A nanobody against a bacterial CARDB domain-containing protein

The target was a bacterial CARDB domain-containing protein, possibly a single domain of it, with this sequence: MASGILGQSAPSASSNTTVYTVPSSILAVVNVMVINRSGSNPVNVRIALSGSSSPSTTEWIEYDVTVPPKGVVERTGMALQAGKRVVVYMSTGDTSVTVTGLEQSA

The site lay mostly on its strands, with a few loop residues contributing. The binder was a nanobody that started as: QVQLQESGGGLVQAGGSLRLSCAASGTIDKILMSGWYRQAPGKEREFVATILLSGRTYYADSVKGRFTISRDNAKNTVYLQMNSLKPEDTAVYYCAVLVLNDEVETYWGQGTQVTVSS

The two are predicted to dock like this:
Amino acid sequence: MASGILGQSAPSASSNTTVYTVPSSILAVVNVMVINRSGSNPVNVRIALSGSSSPSTTEWIEYDVTVPPKGVVERTGMALQAGKRVVVYMSTGDTSVTVTGLEQSA
Amino acid sequence: QVQLQESGGGLVQAGGSLRLSCAASGTIDKILMSGWYRQAPGKEREFVATILLSGRTYYADSVKGRFTISRDNAKNTVYLQMNSLKPEDTAVYYCAVLVLNDEVETYWGQGTQVTVSS
């Protein structure tokens, strides 16, 4: 059972990336931080909470939100049951994603 | 290049208090989050507390209500106020800081010993 940093990725552009999957028998409270490392280029960001690496339309909680150069988008305090994933999509390759949180037995 | 300097550890009786500090220096564009971890002898390093960019805080169940994380953004310093200390809190405490420069990278302090006697 882990808490703190639960997953990190520097996703490839224009594809879905799973950053964290809640382990079996765990309820997780997660925070998702997306950081645009570019000093000059904005990025469009999608965030989904999904049971699949290919989220359905209803599962996106951020969809093409523009993150300015060196900007951060943060979504916090989201409860996820076992098997749910944090899935992201970025328009460019200059982003980092960190998922933090608390895991507890469920 | 980021350096973390921890201070405030020591020996304290059960029921007592300590305040840990972790000052970050060097080339820092933005601190994305800060946290405290601890490692007791023979155990894995475990999460204690974190403070996010937004200021939201999260604590391990074992320390909730007793420990408080805070920060001073002007000094790039994160604090851990530890109250109602117990012998099981005995560990080396490490600060960890997630920093955005050209890259995103986690930096770790050298650790400070906290010893709680019964």
């Amino acid at each position: 059972m882990a808490s703190g940093i639960l997953g990190q990725s520097a996703p490839s552009a224009s594809s879905n990336t799973t950053v964290y999957t809640v382990p079996s028998s765990i309820l997780a409270v997660v925070n998702v931080m997306v950081i645009n490392r570019s000093g000059s280029n904005p990025v469009n960001v999608r965030i989904a909470l999904s049971g699949s690496s290919s989220p359905s339309t209803t599962e996106w909680i951020e969809y093409d939100v523009t993150v300015p150069p060196k900007g951060v988008v943060e979504r916090t305090g989201m409860a996820l049951q076992a098997g749910k994933r944090v899935v992201v999509y970025m328009s460019t390759g200059d982003t980092s994603v960190t998922v933090t949180g608390l895991e507890q037995s469920a | 290049q980021v350096q973390l300097q921890e201070s405030g550890g020591g020996l304290v009786q059960a029921g007592g208090s300590l305040r840990l500090s972790c000052a970050a220096s060097g080339t820092i564009d933005k601190i994305l989050m800060s946290g405290w971890y601890r490692q007791a002898p023979g155990k894995e390093r475990e999460f204690v507390a974190t403070i996010l960019l937004s200021g939201r805080t999260y604590y391990a169940d074992s320390v909730k209500g007793r420990f408080t994380i805070s920060r001073d953004n002007a000094k790039n310093t994160v604090y851990l106020q530890m109250n109602s200390l117990k012998p099981e809190d005995t560990a080396v405490y490490y600060c960890a800081v997630l920093v955005l420069n050209d890259e995103v990278e986690t930096y770790w302090g050298q650790g400070t010993q906290v010893t709680v006697s019964s």

All structures and changes in binding described here were predicted by computation, and none was measured.

The first mutant carried L100F in CDR3, where the binder's Leu100 rested against target Ile35, Arg37 and Lys70. Once the substitution was made, the predicted interaction was severely undermined. No reliable pose emerged to explain why, and the starting design was kept.

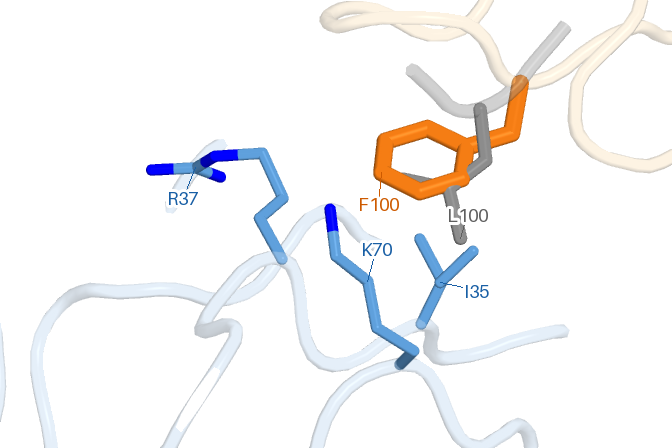
L100F beside target Ile35, Arg37 and Lys70, with the old side chain gray, the new one orange and target residues blue. Each close-up shows one of several predicted models, with close polar atoms joined by dashes; the description keeps to bonds found in a majority of the models.

The next mutant combined L100F with M33L in CDR1 and E105D in CDR3. Binder Met33 had contacted target Ile5 and Thr100, while Glu105 had no steady partner. Placed in the starting design, the three substitutions favorably shifted predicted binding and were carried forward. Phe100 kept the leucine's partners, Leu33 only grazed target Met33, Thr98 and Thr100, and Asp105 made no lasting contact. Binder Lys30 and Asn101 lost their hydrogen bonds to target Lys70, and binder Glu103 its salt bridge to Arg37. The shorter Leu33 may have let the binder settle around the new ring, but its effect was not separated from that of Asp105.

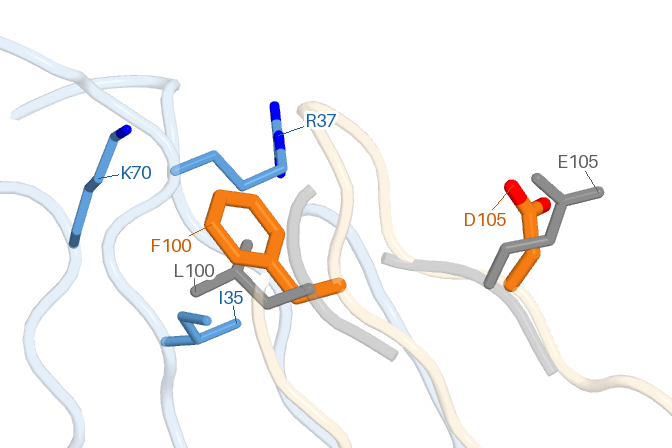
L100F and E105D, with target Ile35, Arg37 and Lys70.

D29R replaced the CDR1 aspartate that formed a salt bridge with target Lys70. It was expected to weaken binding greatly and was dropped. The complex could not be modelled with confidence, but trading a charge pair for two neighboring positive charges was a plausible cause.

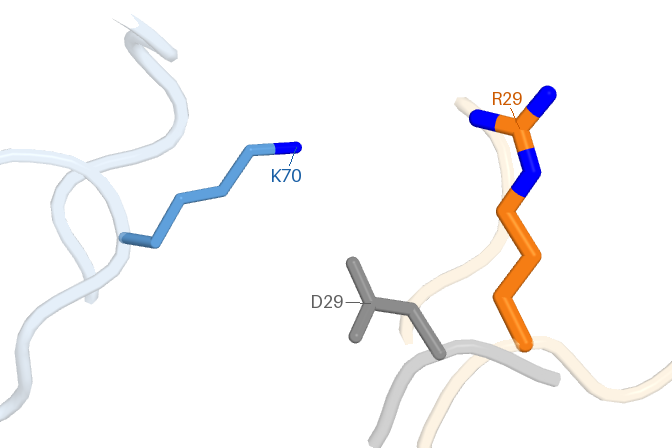
D29R and target Lys70.

S54R and Y58F came together in CDR2. Ser54 had hydrogen-bonded to target Glu74, while Tyr58 lay against target Asn31 and Leu102 and hydrogen-bonded to Asn31 and the Gly77 backbone. With both substitutions, the binder ranked above the best design so far in predicted binding, and both were kept. Arg54 only brushed Glu74, and Phe58 sat against target Thr100, Gly101 and Leu102. Losing the hydroxyl may have freed the ring to find a better seat, although neither substitution was tested alone.

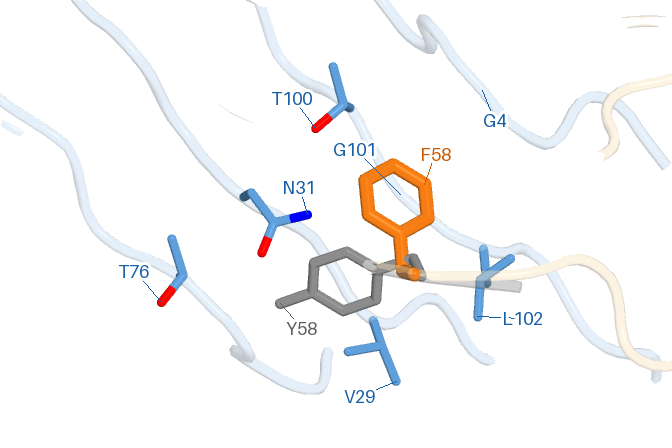
Y58F among target residues including Asn31, Thr100, Gly101 and Leu102.

L33M and F58Y restored two starting residues, replacing the lightly engaged Leu33 and the phenylalanine lying along target Thr100 to Leu102. They left the modelled hold on the target much looser than in the best design so far and were discarded. Binder Met33 regained target Ile5 and Thr100, and Tyr58 regained its hydrogen bonds, so the contacts alone did not explain the loss. The result suggested that Leu33, Phe58 or both mattered.

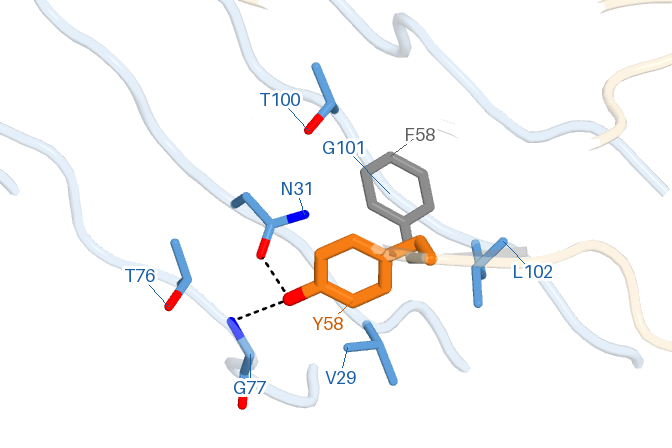
F58Y with target residues including Asn31, Gly77, Thr100 and Leu102.

L98Y changed the CDR3 leucine that leaned on target Thr98. Once it was made, the computed interaction was badly undermined, so leucine stayed. There was no dependable pose, though a long, rigid ring may simply not have fitted there.

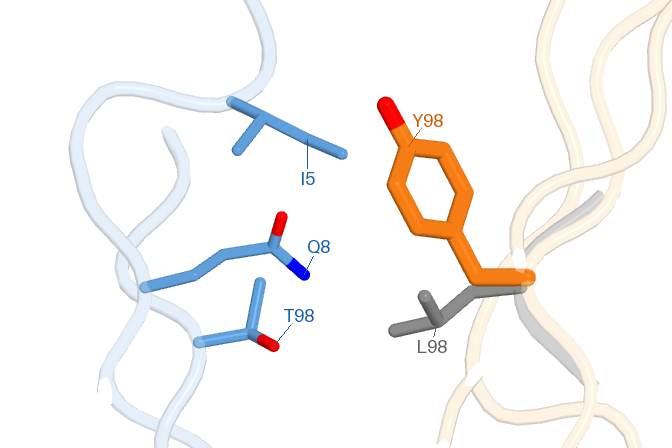
L98Y laid onto the earlier design's pose, with target Ile5, Gln8 and Thr98.

Another mutant paired L98F, at the same position over target Thr98, with L52S in CDR2, where leucine touched target Asn31. The pair, when placed in the best design so far, shifted predicted binding very unfavorably and was not kept. Its placement was uncertain. The outcome fitted a poor tolerance for rings at binder position 98, but lost packing at position 52 could equally have been responsible.

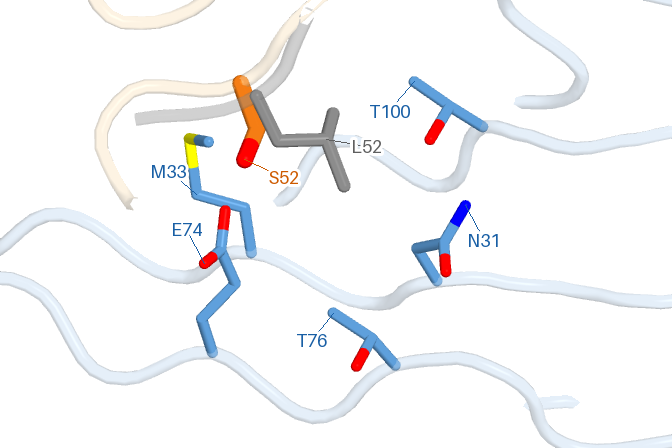
L52S laid onto the earlier design's pose, with target Asn31, Met33, Glu74, Thr76 and Thr100.

L33F and R56S altered the leucine that skimmed target Met33, Thr98 and Thr100, and the CDR2 arginine that both lay against and hydrogen-bonded to target Thr76. Together they were expected to weaken binding sharply and were set aside. With no trustworthy pose, crowding by the ring and loss of the arginine's reach both remained possible explanations.

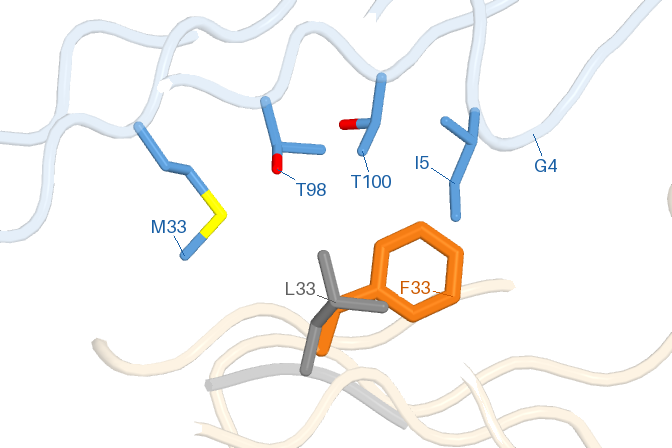
L33F with target Gly4, Ile5, Met33, Thr98 and Thr100.

L53F enlarged the CDR2 leucine that rested on target Val72. It left the predicted hold much tighter, and this mutant became the best design so far. Phe53 kept the Val72 contact and added a backbone hydrogen bond to target Glu74. Binder Arg54 also gained a backbone hydrogen bond to Glu74, and binder Lys30 recovered its bond to the backbone of target Lys70. The broader ring probably seated CDR2 in a way that aligned the surrounding polar groups.

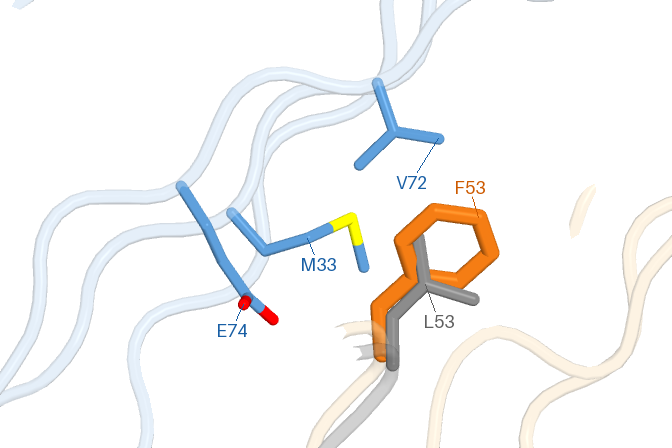
L53F with target Met33, Val72 and Glu74.

D29L, L33M and F58V were then combined. Binder Asp29 had paired with target Lys70, Leu33 had grazed target Thr98 and Thr100, and Phe58 had covered target Thr100 to Leu102. With these substitutions, the binder was predicted to rank below the best design so far, which was retained. Leu29 touched Lys70 without a salt bridge, the restored methionine met Thr100, and Val58 reached only Leu102. The missing charge pair and smaller packing surface may both have contributed.

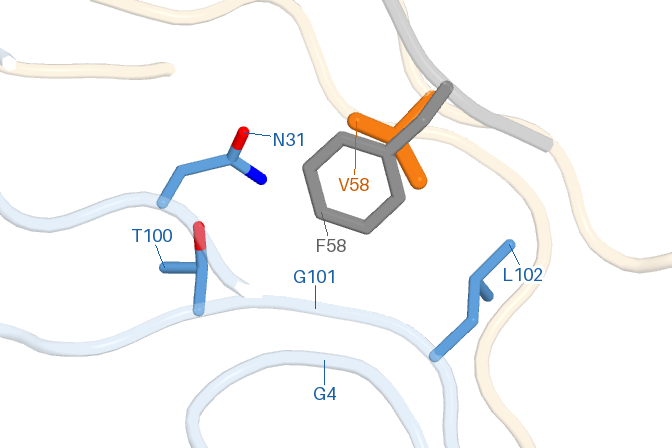
F58V with target Gly4, Asn31, Thr100, Gly101 and Leu102.

K30R, R54N and V104I spanned all three CDRs. Lys30 had contacted target Lys70 and Val72, Arg54 had hydrogen-bonded to target Val72 and Glu74, and Val104 had sat against target Arg37 and Ser96. Once the substitutions were made, the predicted interaction was greatly undermined, and none was adopted. Two were chemically conservative, but without a credible pose the loss could not be assigned to any one.

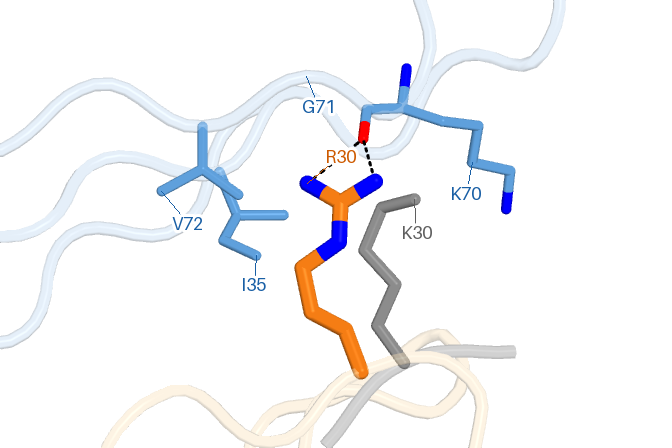
K30R with target Ile35, Lys70, Gly71 and Val72.

L52F and R54Y put rings into CDR2, where Leu52 met target Asn31 and Arg54 bonded to target Val72 and Glu74. Placed in the best design so far, they shifted computed binding very unfavorably and were dropped. No clear binding arrangement emerged. Rings on both sides of the binder's Phe53 may have overcrowded the loop.

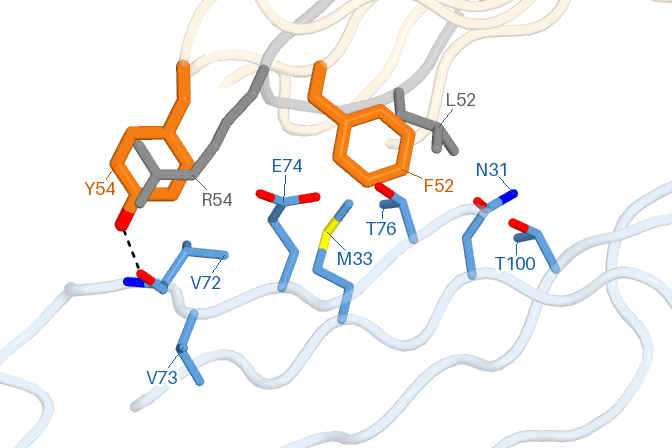
L52F and R54Y with target residues including Asn31, Met33, Val72 and Glu74.

Y59W and F100D changed a CDR2 tyrosine that scarcely reached target Leu102 and the CDR3 ring lying on target Ile35, Arg37 and Lys70. They were expected to weaken binding greatly and were not carried forward. The pose was unresolved. Although aspartate might seem suited to two basic neighbors, this patch may have needed nonpolar contact with Ile35 and the long stems of Arg37 and Lys70. The tryptophan could also have been at fault.

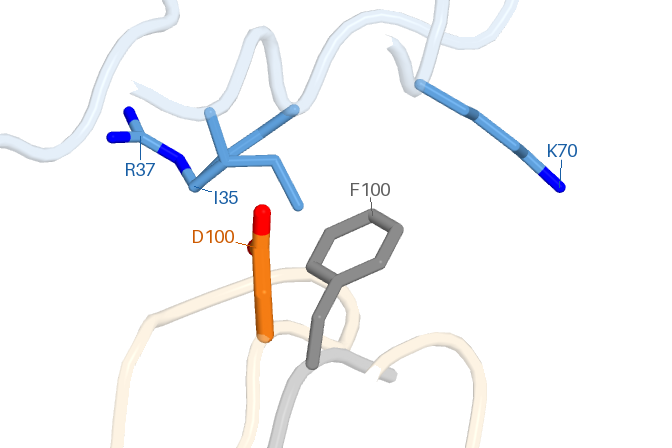
F100D laid onto the earlier design's pose, with target Ile35, Arg37 and Lys70.

L32R and L33D introduced charges into CDR1, where Leu32 lay against target Met33 and Ile35 and Leu33 lightly touched target Thr98 and Thr100. They left the modelled hold far looser, so both leucines stayed. No reliable structure was obtained, but burying charges against a largely uncharged surface was probably costly.

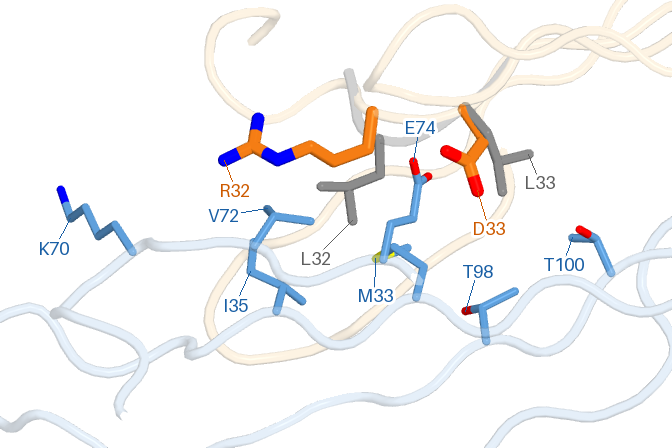
L32R and L33D laid onto the earlier design's pose, with target residues including Met33, Ile35, Thr98 and Thr100.

F53I, R54H and V104D replaced the two CDR2 residues engaging target Val72 and Glu74, along with the valine against target Arg37 and Ser96. With them, the binder ranked far below the best design so far in predicted binding, and they were discarded. The mutant could not be placed with confidence. Removing Phe53 was a reasonable suspect given its earlier benefit, though the other substitutions could have contributed.

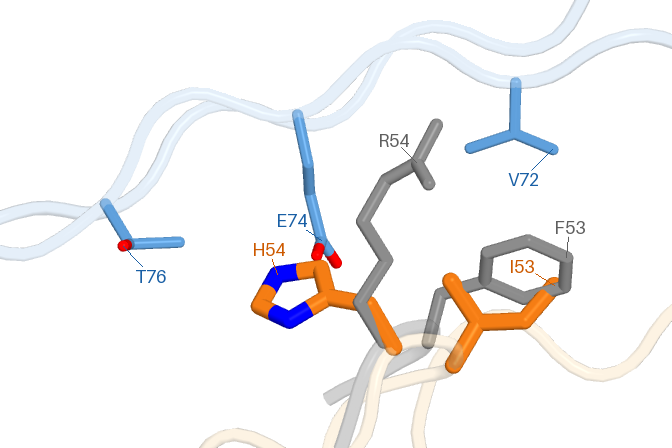
R54H and F53I laid onto the earlier design's pose, with target Val72, Glu74 and Thr76.

L52Y changed only the leucine beside target Asn31. Once it was made, the predicted interaction was severely undermined, and leucine was retained. Tyr52 hydrogen-bonded to target Asn31 and Thr100 and pressed against target Asn31, Met33 and Thr76, while binder Arg54 gained packing against Glu74. However, binder Phe58 moved from target Thr100 and Gly101 to Thr76 and Gly77, and framework Phe47 lost target Gly4. The larger side chain apparently won its own contacts by displacing more useful ones.

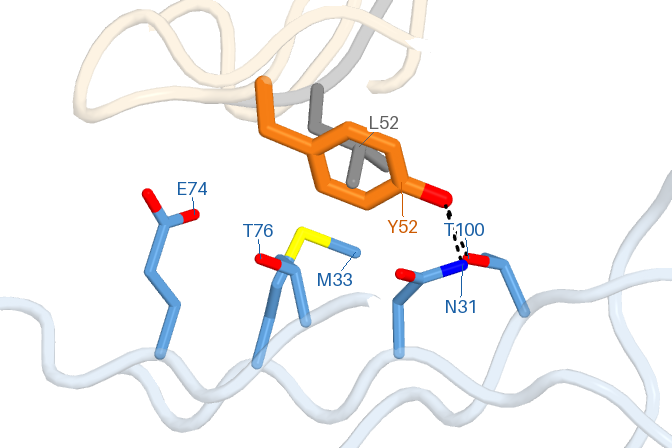
L52Y with target Asn31, Met33, Glu74, Thr76 and Thr100.

The best design overall carried M33L, L53F, S54R, Y58F, L100F and E105D. It had a confidently modelled interface and was predicted to bind far better than the start. Its sequence was: QVQLQESGGGLVQAGGSLRLSCAASGTIDKILLSGWYRQAPGKEREFVATILFRGRTFYADSVKGRFTISRDNAKNTVYLQMNSLKPEDTAVYYCAVLVFNDEVDTYWGQGTQVTVSS

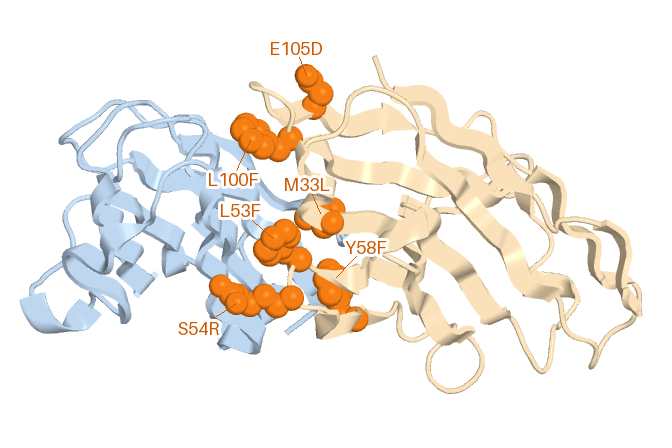
The whole final complex, with the target pale blue, the binder pale orange and side chains that differ from the start as orange spheres.

The predictions favored a binder that covered the target's strands with well-sized nonpolar side chains. The clearest preference was for Phe53 over target Val72. Phe58 along target Thr100 to Leu102 and Phe100 against target Ile35, Arg37 and Lys70 were favored only as parts of combinations, and Phe100 fared well only alongside Leu33. Aliphatic residues supplied further packing, with Leu32 on target Met33 and Ile35, Leu52 on target Asn31, Leu98 on target Thr98 and Val104 on target Arg37 and Ser96. Framework Phe47 covered target Ser3, Gly4 and Leu102. The favored polar contacts joined binder Asp29 and Lys30 to target Lys70, binder residues 53 and 54 to target Glu74 through their backbone, and binder Arg56 to target Thr76.

The predictions argued against a positive charge at binder position 29 and against aromatic rings at 52 or 98. Less directly, since the evidence came from combined substitutions, they disfavored charges at 32, 33, 100 and 104 and small side chains at 52, 56 and 58. Extra hydrogen bonds were no guarantee of better predicted binding when they came with a shift in neighboring packing.